Substitutions in a minibinder directed at a Streptomyces GntR family regulator

The target was a GntR family transcriptional regulator from Streptomyces, possibly represented by only part of the protein.

Target sequence: MVEYRIDRRSGVATYLQIVQQTQQALRLGLLEPGDKLPTAREVVEATAINPNTVLKAYRELEREGLVEARRGLGTFVRRSLGSAPADSPLHGELLEWAARARTEGLDRDDVAALFTAVLEEKFPQASSGARQQPVPQNGTPTERDPA

Its site combined helical residues, including Thr14, Ala40, Arg41, Val44, Pro51, Asn52 and Lys56, with loop residues such as Arg8, Ala48 and Asn50. The binder had 75 residues arranged in three helices.

Starting sequence: NSEEEEELAELNALSLAIFKERFEKGEVTIQEVKENIEITFESLKEVSNEEVKEILIFWIEELKKRLKELEEKEQ

Predicted structure:
Amino acid sequence: MVEYRIDRRSGVATYLQIVQQTQQALRLGLLEPGDKLPTAREVVEATAINPNTVLKAYRELEREGLVEARRGLGTFVRRSLGSAPADSPLHGELLEWAARARTEGLDRDDVAALFTAVLEEKFPQASSGARQQPVPQNGTPTERDPA
Amino acid sequence: NSEEEEELAELNALSLAIFKERFEKGEVTIQEVKENIEITFESLKEVSNEEVKEILIFWIEELKKRLKELEEKEQ
Repeated sequence: MVEYRIDRRSGVATYLQIVQQTQQALRLGLLEPGDKLPTAREVVEATAINPNTVLKAYRELEREGLVEARRGLGTFVRRSLGSAPADSPLHGELLEWAARARTEGLDRDDVAALFTAVLEEKFPQASSGARQQPVPQNGTPTERDPA
Repeated sequence: NSEEEEELAELNALSLAIFKERFEKGEVTIQEVKENIEITFESLKEVSNEEVKEILIFWIEELKKRLKELEEKEQ
């Protein structure tokens, strides 16, 4: 159900745009474990991008443990990044904060600058790949050992 | 993953048809062609099936021809 939007003028590598949009959908709960990603054909037909770009993006997502290819069936979400599900109290608090920021006259650039400063203060720069631990638990009882 | 490699061959044929149409409409930039050459080369390094390799090589050669045409027009 995810629909990729490619910005050929952004300066961001096209495959990375697909990775980032997929990760965002996973964080927001728009993609959930078991959901199917669009096929490479569907993406090519919708966006006119190179199929090798789609495959590179999907392999990167698989390397990160977020999706898995199932032969003949497609590519499926393996686990969520849903740290901010729709029912999270933090999501609601952020919406309330944003509404107040808008009422106080902050425009989009003001909000982005303020939030960036908060991120730098509370989440000082760390290696982007070094500390992330995939969530090892899932709700599925089936394992590799059927005993 | 041979099934994905066979699907890749079919998709490259489709993508080439789409690319040619976009190219004739003037919708393709030099930057996009260069990016496509690079990503297709990356895929070529990972493919083991010789028939798929031949299709990827053909695609790269078509992209290089179009790049040359675009660069000559930009002069």

All structures and binding outcomes were computed, and none was measured. Each design was built on and compared with the baseline, the best sequence up to that point. Substitutions always refer to the binder.

1. E4D+R22H+L56R. Glu4 had no steady contact, Arg22 lay near the like-charged target Arg8, and Leu56 grazed target Asn52. The design was predicted to bind far more weakly. No reliable complex emerged, and the sparse original contacts did not explain why.

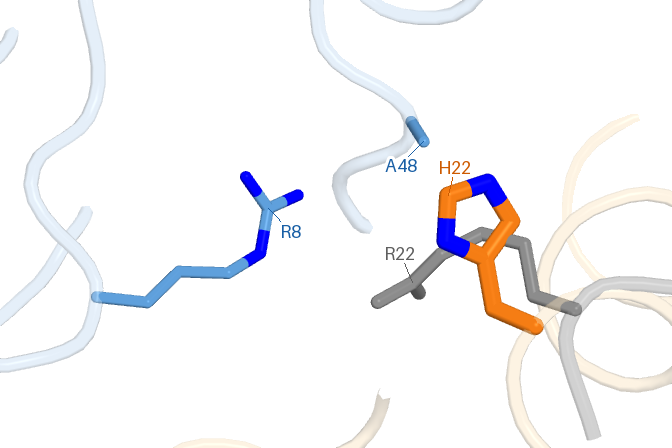
R22H beside target Arg8 and Ala48, with the old side chain gray, the new one orange and target residues blue. Dashes in these pictures mark polar contacts in a single prediction; the text follows the consensus of the predictions, so the two can differ.

2. N12M+E42R. Asn12 hydrogen-bonded to target Asn52, and Glu42 formed a salt bridge with target Lys56. The pair was expected to reduce affinity. Met12 rested against target Pro51 without the hydrogen bond, while Arg42 placed a positive charge beside Lys56. Losing either polar pairing could have been responsible.

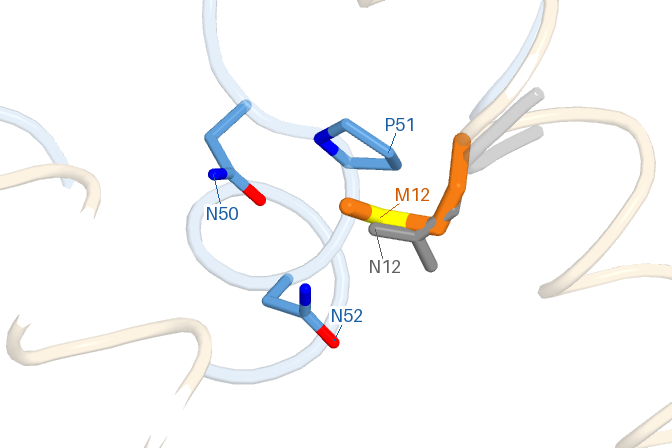
N12M with target Asn50, Pro51 and Asn52.

3. E35M+I39L. In helix 2, Glu35 hydrogen-bonded to target Thr14, including its backbone, and Ile39 lay against target Asn50, Asn52, Thr53 and Lys56. The calculation strongly disfavored this design and could not place it with confidence. Methionine lacks glutamate's polar tip and leucine branches differently from isoleucine, so either might have spoiled the fit.

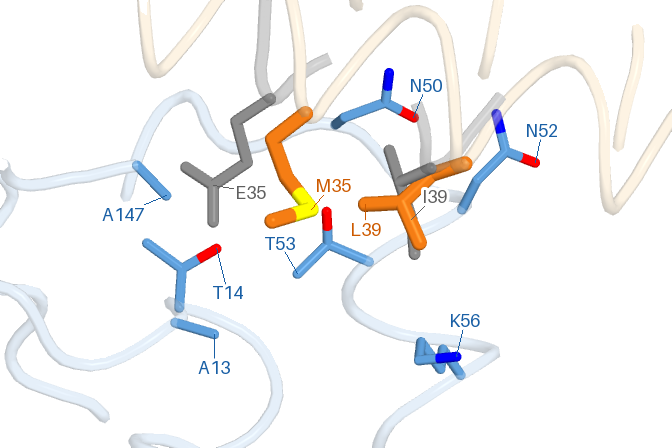
I39L and E35M with target Ala13, Thr14, Asn50, Asn52, Thr53 and Lys56.

4. N12Q+R22D. Asn12 made the hydrogen bond to target Asn52, and Arg22 sat near target Arg8. The design underperformed severely in silico, with no dependable binding mode. An acid near Arg8 might have seemed complementary, but the charge reversal brought no evident benefit in this combination.

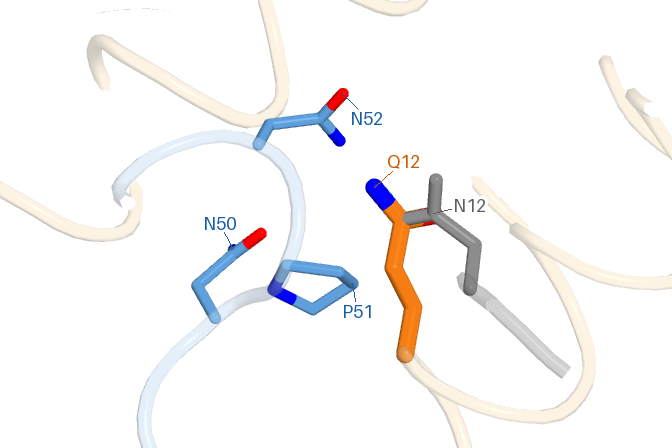
N12Q with target Asn50, Pro51 and Asn52.

5. N12Q+N36D+W59Y. Asn12 bonded to target Asn52, Asn36 both hydrogen-bonded to and leaned on target Asn50, and Trp59 only brushed Asn50. These substitutions were predicted to strengthen binding, and all were carried into a new baseline. Gln12 retained the Asn52 bond, Asp36 stayed against Asn50 with a backbone hydrogen bond, and Tyr59 remained peripheral. Binder Leu8 also reached target Pro51. No single substitution could be credited, but the tolerance of Gln12 implicated R22D in design 4.

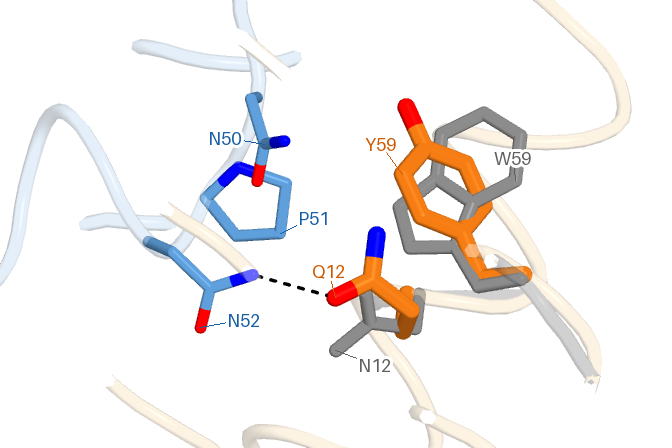
N12Q and W59Y with target Asn50, Pro51 and Asn52, the old binder superimposed on the new pose.

6. K34R+E35M. Lys34 had no lasting contact, whereas Glu35 hydrogen-bonded to target Thr14. Predicted affinity was essentially unchanged, and the baseline was kept. Arg34 stayed clear of the target, and Met35 settled against target Ala13, perhaps compensating for the lost bonds. This made I39L the likelier cause in design 3, although the baseline had since changed.

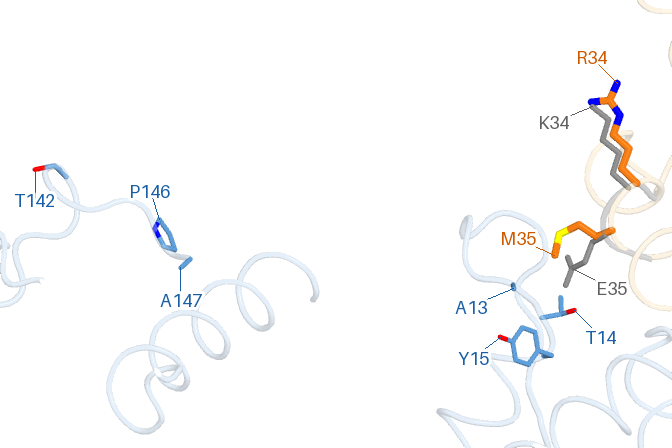
E35M and K34R with target Ala13, Thr14 and Tyr15.

7. S15A+E46N. Ser15 rested on target Pro51, and Glu46 barely reached target Arg59. The calculation showed no clear preference, so neither was adopted. Ala15 kept the Pro51 contact, suggesting that the serine hydroxyl was dispensable. Asn46 had no steady partner, and binder Leu8 slipped off Pro51.

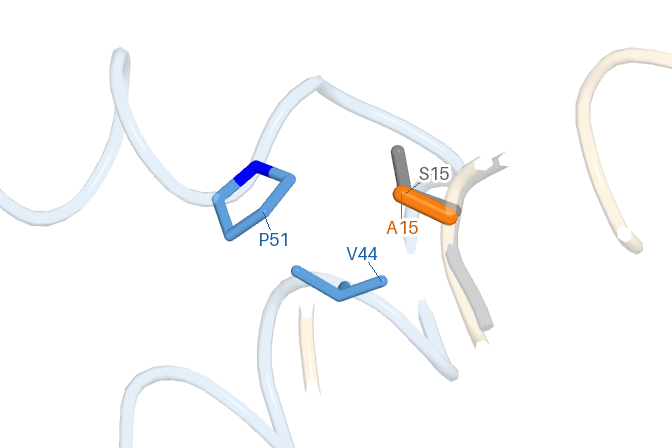
S15A with target Val44 and Pro51.

8. I39G+E46P. Ile39 covered target Asn52, Thr53 and Lys56, while Glu46 skimmed target Arg59. A large reduction in affinity was expected. Gly39 scarcely met Asn52, Pro46 made no stable contact, and binder Leu8 left target Pro51 and Leu55. Removing the central side chain probably left a gap, and both glycine and proline can destabilize a helix.

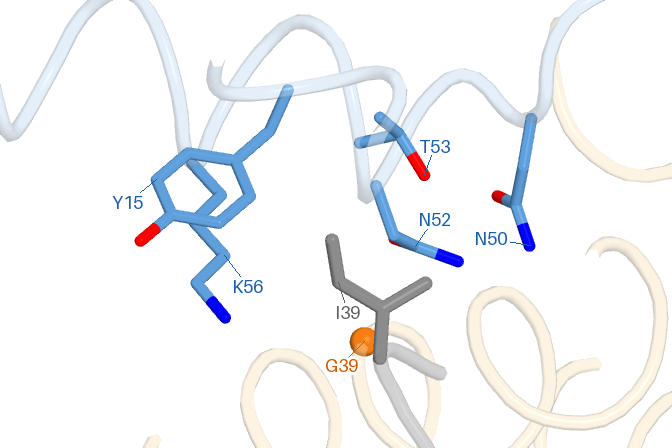
I39G with target Asn50, Asn52, Thr53 and Lys56.

9. Q12K+I18D+K34R. Gln12 hydrogen-bonded to target Asn52, Ile18 lay on target Ala48, and Lys34 made no regular contact. This combination was predicted to weaken binding greatly, and its placement was uncertain. Since design 6 had tolerated K34R, the likelier causes were an acid facing nonpolar Ala48 or a lysine replacing the amide at position 12.

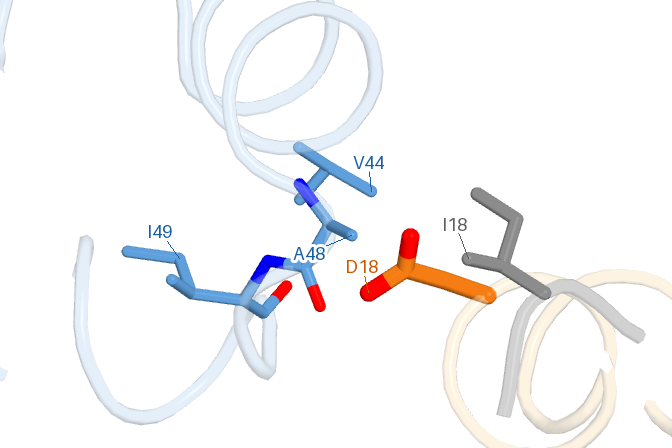
I18D with target Val44, Ala48 and Ile49, the variant overlaid on the earlier design's pose.

10. T29L+T40N. Thr29, in a loop, had no steady contact, and Thr40 in helix 2 hydrogen-bonded to target Asn50 and Asn52. The design outperformed the baseline in silico and replaced it. Leu29 lay against target Arg8 and Arg9, whose side chains have nonpolar stems, and Asn40 bonded to both asparagines. Binder Gln12 switched from Asn52 to Asn50, Asp36 lost its backbone bond, and Leu8 left target Leu55. The added loop contact plausibly helped, but neither substitution was tested alone.

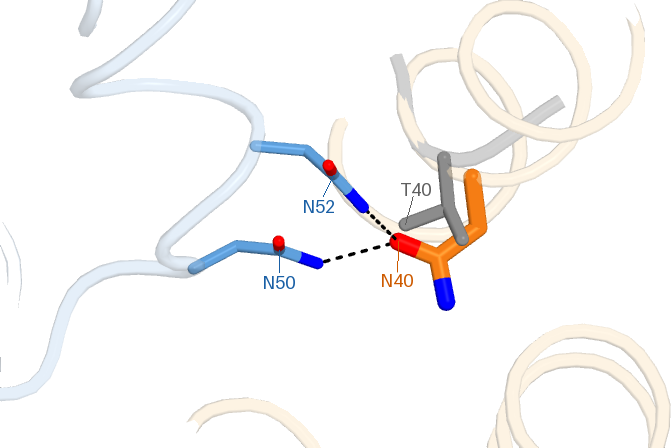
T40N with target Asn50 and Asn52.

11. S15G+V52A+E74A. Ser15 contacted target Pro51, whereas Val52 and Glu74 in helix 3 had no steady partners. Binding was predicted to stay about the same, and the baseline stood. Gly15 hardly touched Pro51, and neither alanine engaged the target. New interactions, including a salt bridge from binder Glu46 to target Arg59, may have offset the loss.

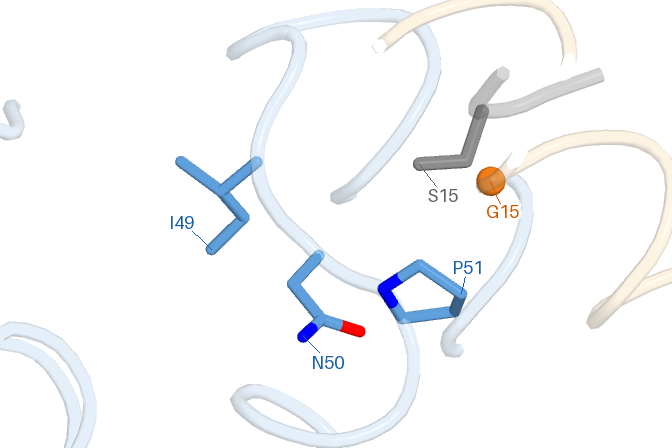
S15G with target Ile49, Asn50 and Pro51.

12. R22V+E32Q+I39L. Arg22 neighbored target Arg8, Glu32 lay against that arginine in a salt bridge, and Ile39 contacted target Asn50, Asn52 and Lys56. Much weaker binding was predicted, without a credible docked arrangement. Glutamine could not preserve the charge pair, and changes at positions 22 and 39 had accompanied earlier losses, so the cause remained ambiguous.

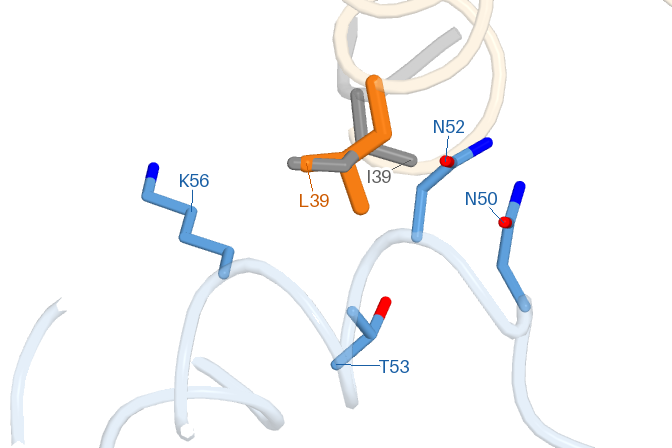
I39L with target Asn50, Asn52, Thr53 and Lys56.

13. L8F+I39N. Leu8 touched target Pro51, and Ile39 sat against target Asn50, Asn52 and Lys56. The design performed comparably in silico and was not adopted. Phe8 lay on target Leu55, while Asn39 contacted target Asn52 and Thr53 and hydrogen-bonded to Thr53 and Lys56. Binder Glu4 gained a salt bridge to target Arg71. These gains may have balanced losses such as the Gln12 bond to target Asn50.

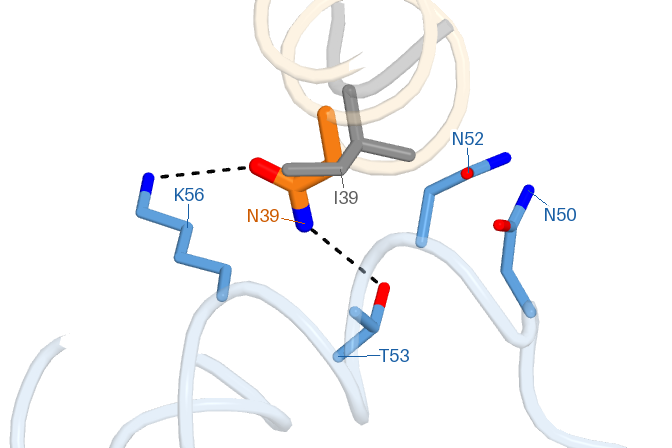
I39N with target Asn50, Asn52, Thr53 and Lys56.

14. L11V+D36L. Leu11 nestled among target Ala40, Arg41 and Pro51, and Asp36 leaned on target Asn50. The pair was disfavored by the calculation. Val11 contacted Arg41, Val44 and Pro51 but not Ala40, and Leu36 remained on Asn50, which binder Ile39 no longer touched. Valine may have been too short, or leucine poorly suited to its polar neighbor.

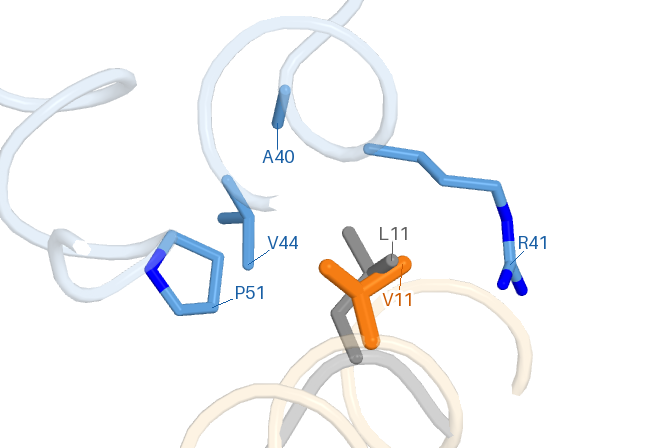
L11V with target Ala40, Arg41, Val44 and Pro51.

15. L11D+S15R+R22H. Along helix 1, Leu11 contacted target Ala40, Arg41 and Pro51, Ser15 adjoined Pro51, and Arg22 lay near target Arg8. Affinity was expected to fall sharply, and no trustworthy complex was obtained. Asp11 would bring charge into a largely nonpolar patch, and Arg15 might crowd Pro51. R22H had also featured in design 1, so it could not be excluded.

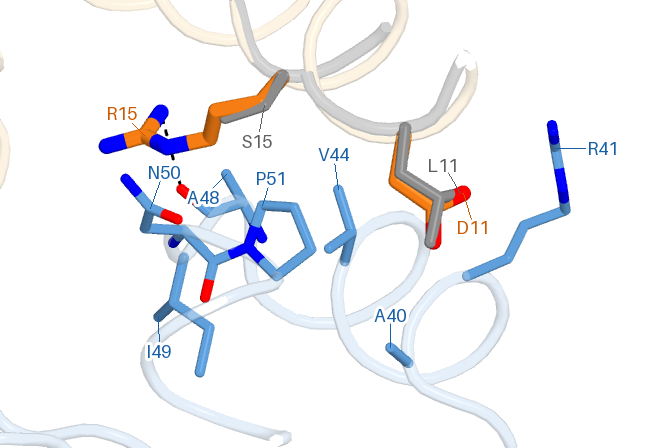
L11D and S15R with target Ala40, Arg41, Val44 and Pro51.

16. L8F+V52A. Leu8 rested on target Pro51, and Val52 had no persistent contact. The calculation rated the design level with the baseline, which was retained. Ala52 remained uninvolved. As in design 13, Phe8 met target Leu55 and binder Glu4 paired with target Arg71, suggesting room for an aromatic ring without a net benefit.

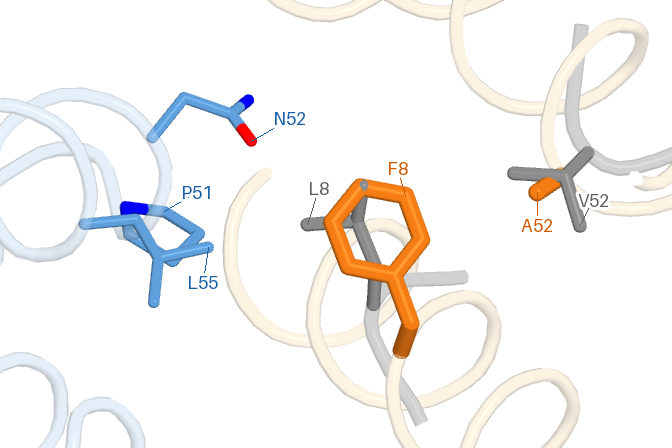
L8F and V52A with target Pro51, Asn52 and Leu55.

17. I39N+K45A. Ile39 lay against target Asn50, Asn52 and Lys56, while Lys45 had no steady contact. The design was predicted to bind more weakly. Asn39 again hydrogen-bonded to target Thr53 and Lys56, and binder Gln12 again lost target Asn50, but the Glu4 salt bridge of design 13 did not appear. Phe8 may have compensated for Asn39 there, or K45A may have carried an indirect cost.

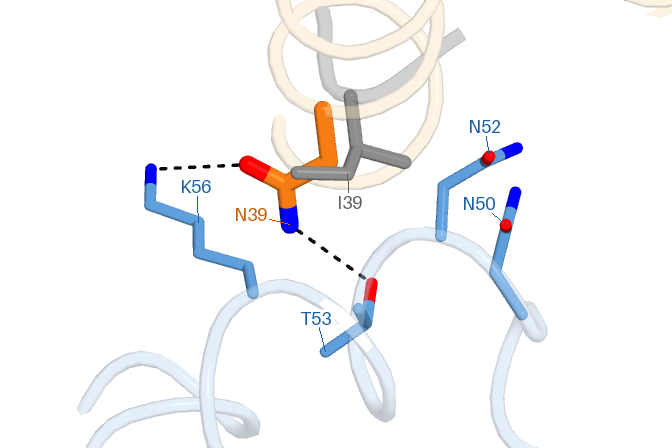
I39N with target Asn50, Asn52, Thr53 and Lys56.

Design 10 was the best overall, carrying N12Q+T29L+N36D+T40N+W59Y. It had a confidently modelled interface and was predicted to bind more tightly than the starting design.

Final sequence: NSEEEEELAELQALSLAIFKERFEKGEVLIQEVKEDIEINFESLKEVSNEEVKEILIFYIEELKKRLKELEEKEQ

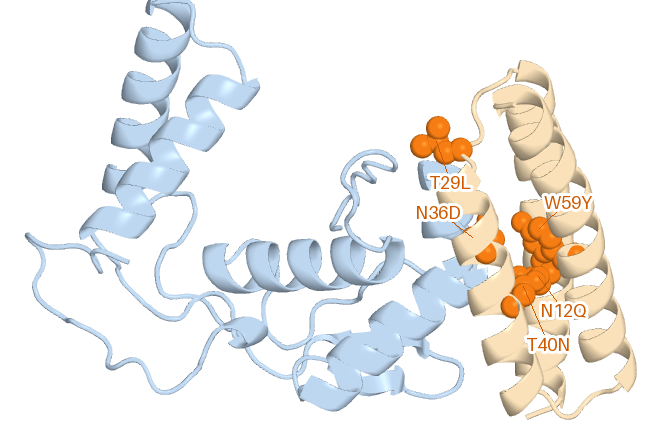
The final complex, with the target pale blue, the binder pale orange and side chains differing from the start as orange spheres.

The predictions favored a largely nonpolar face on binder helix 1, with Leu11 against target Ala40, Arg41 and Pro51, Leu14 on target Val44, and Ile18 on target Ala48. Position 8 accepted leucine or phenylalanine, and position 15 accepted small residues. Target Asn50 and Asn52 were best met by polar side chains, namely binder Gln12, Asp36, Asn40 and Ser43, with Ile39 packed alongside. At the flanks, the favored design paired binder Glu32 with target Arg8 and Glu42 with target Lys56, and laid Leu29 against target Arg8 and Arg9. The Glu35 bond to target Thr14 appeared replaceable.

The calculations argued against charge at binder positions 11, 15 or 18, methionine or lysine at 12, leucine or glycine at 39, and loss of the acids at 32 and 42. Every design replacing Arg22 was also strongly disfavored, despite the like charge nearby. Because substitutions were always made in groups, these position-specific preferences remained inferences.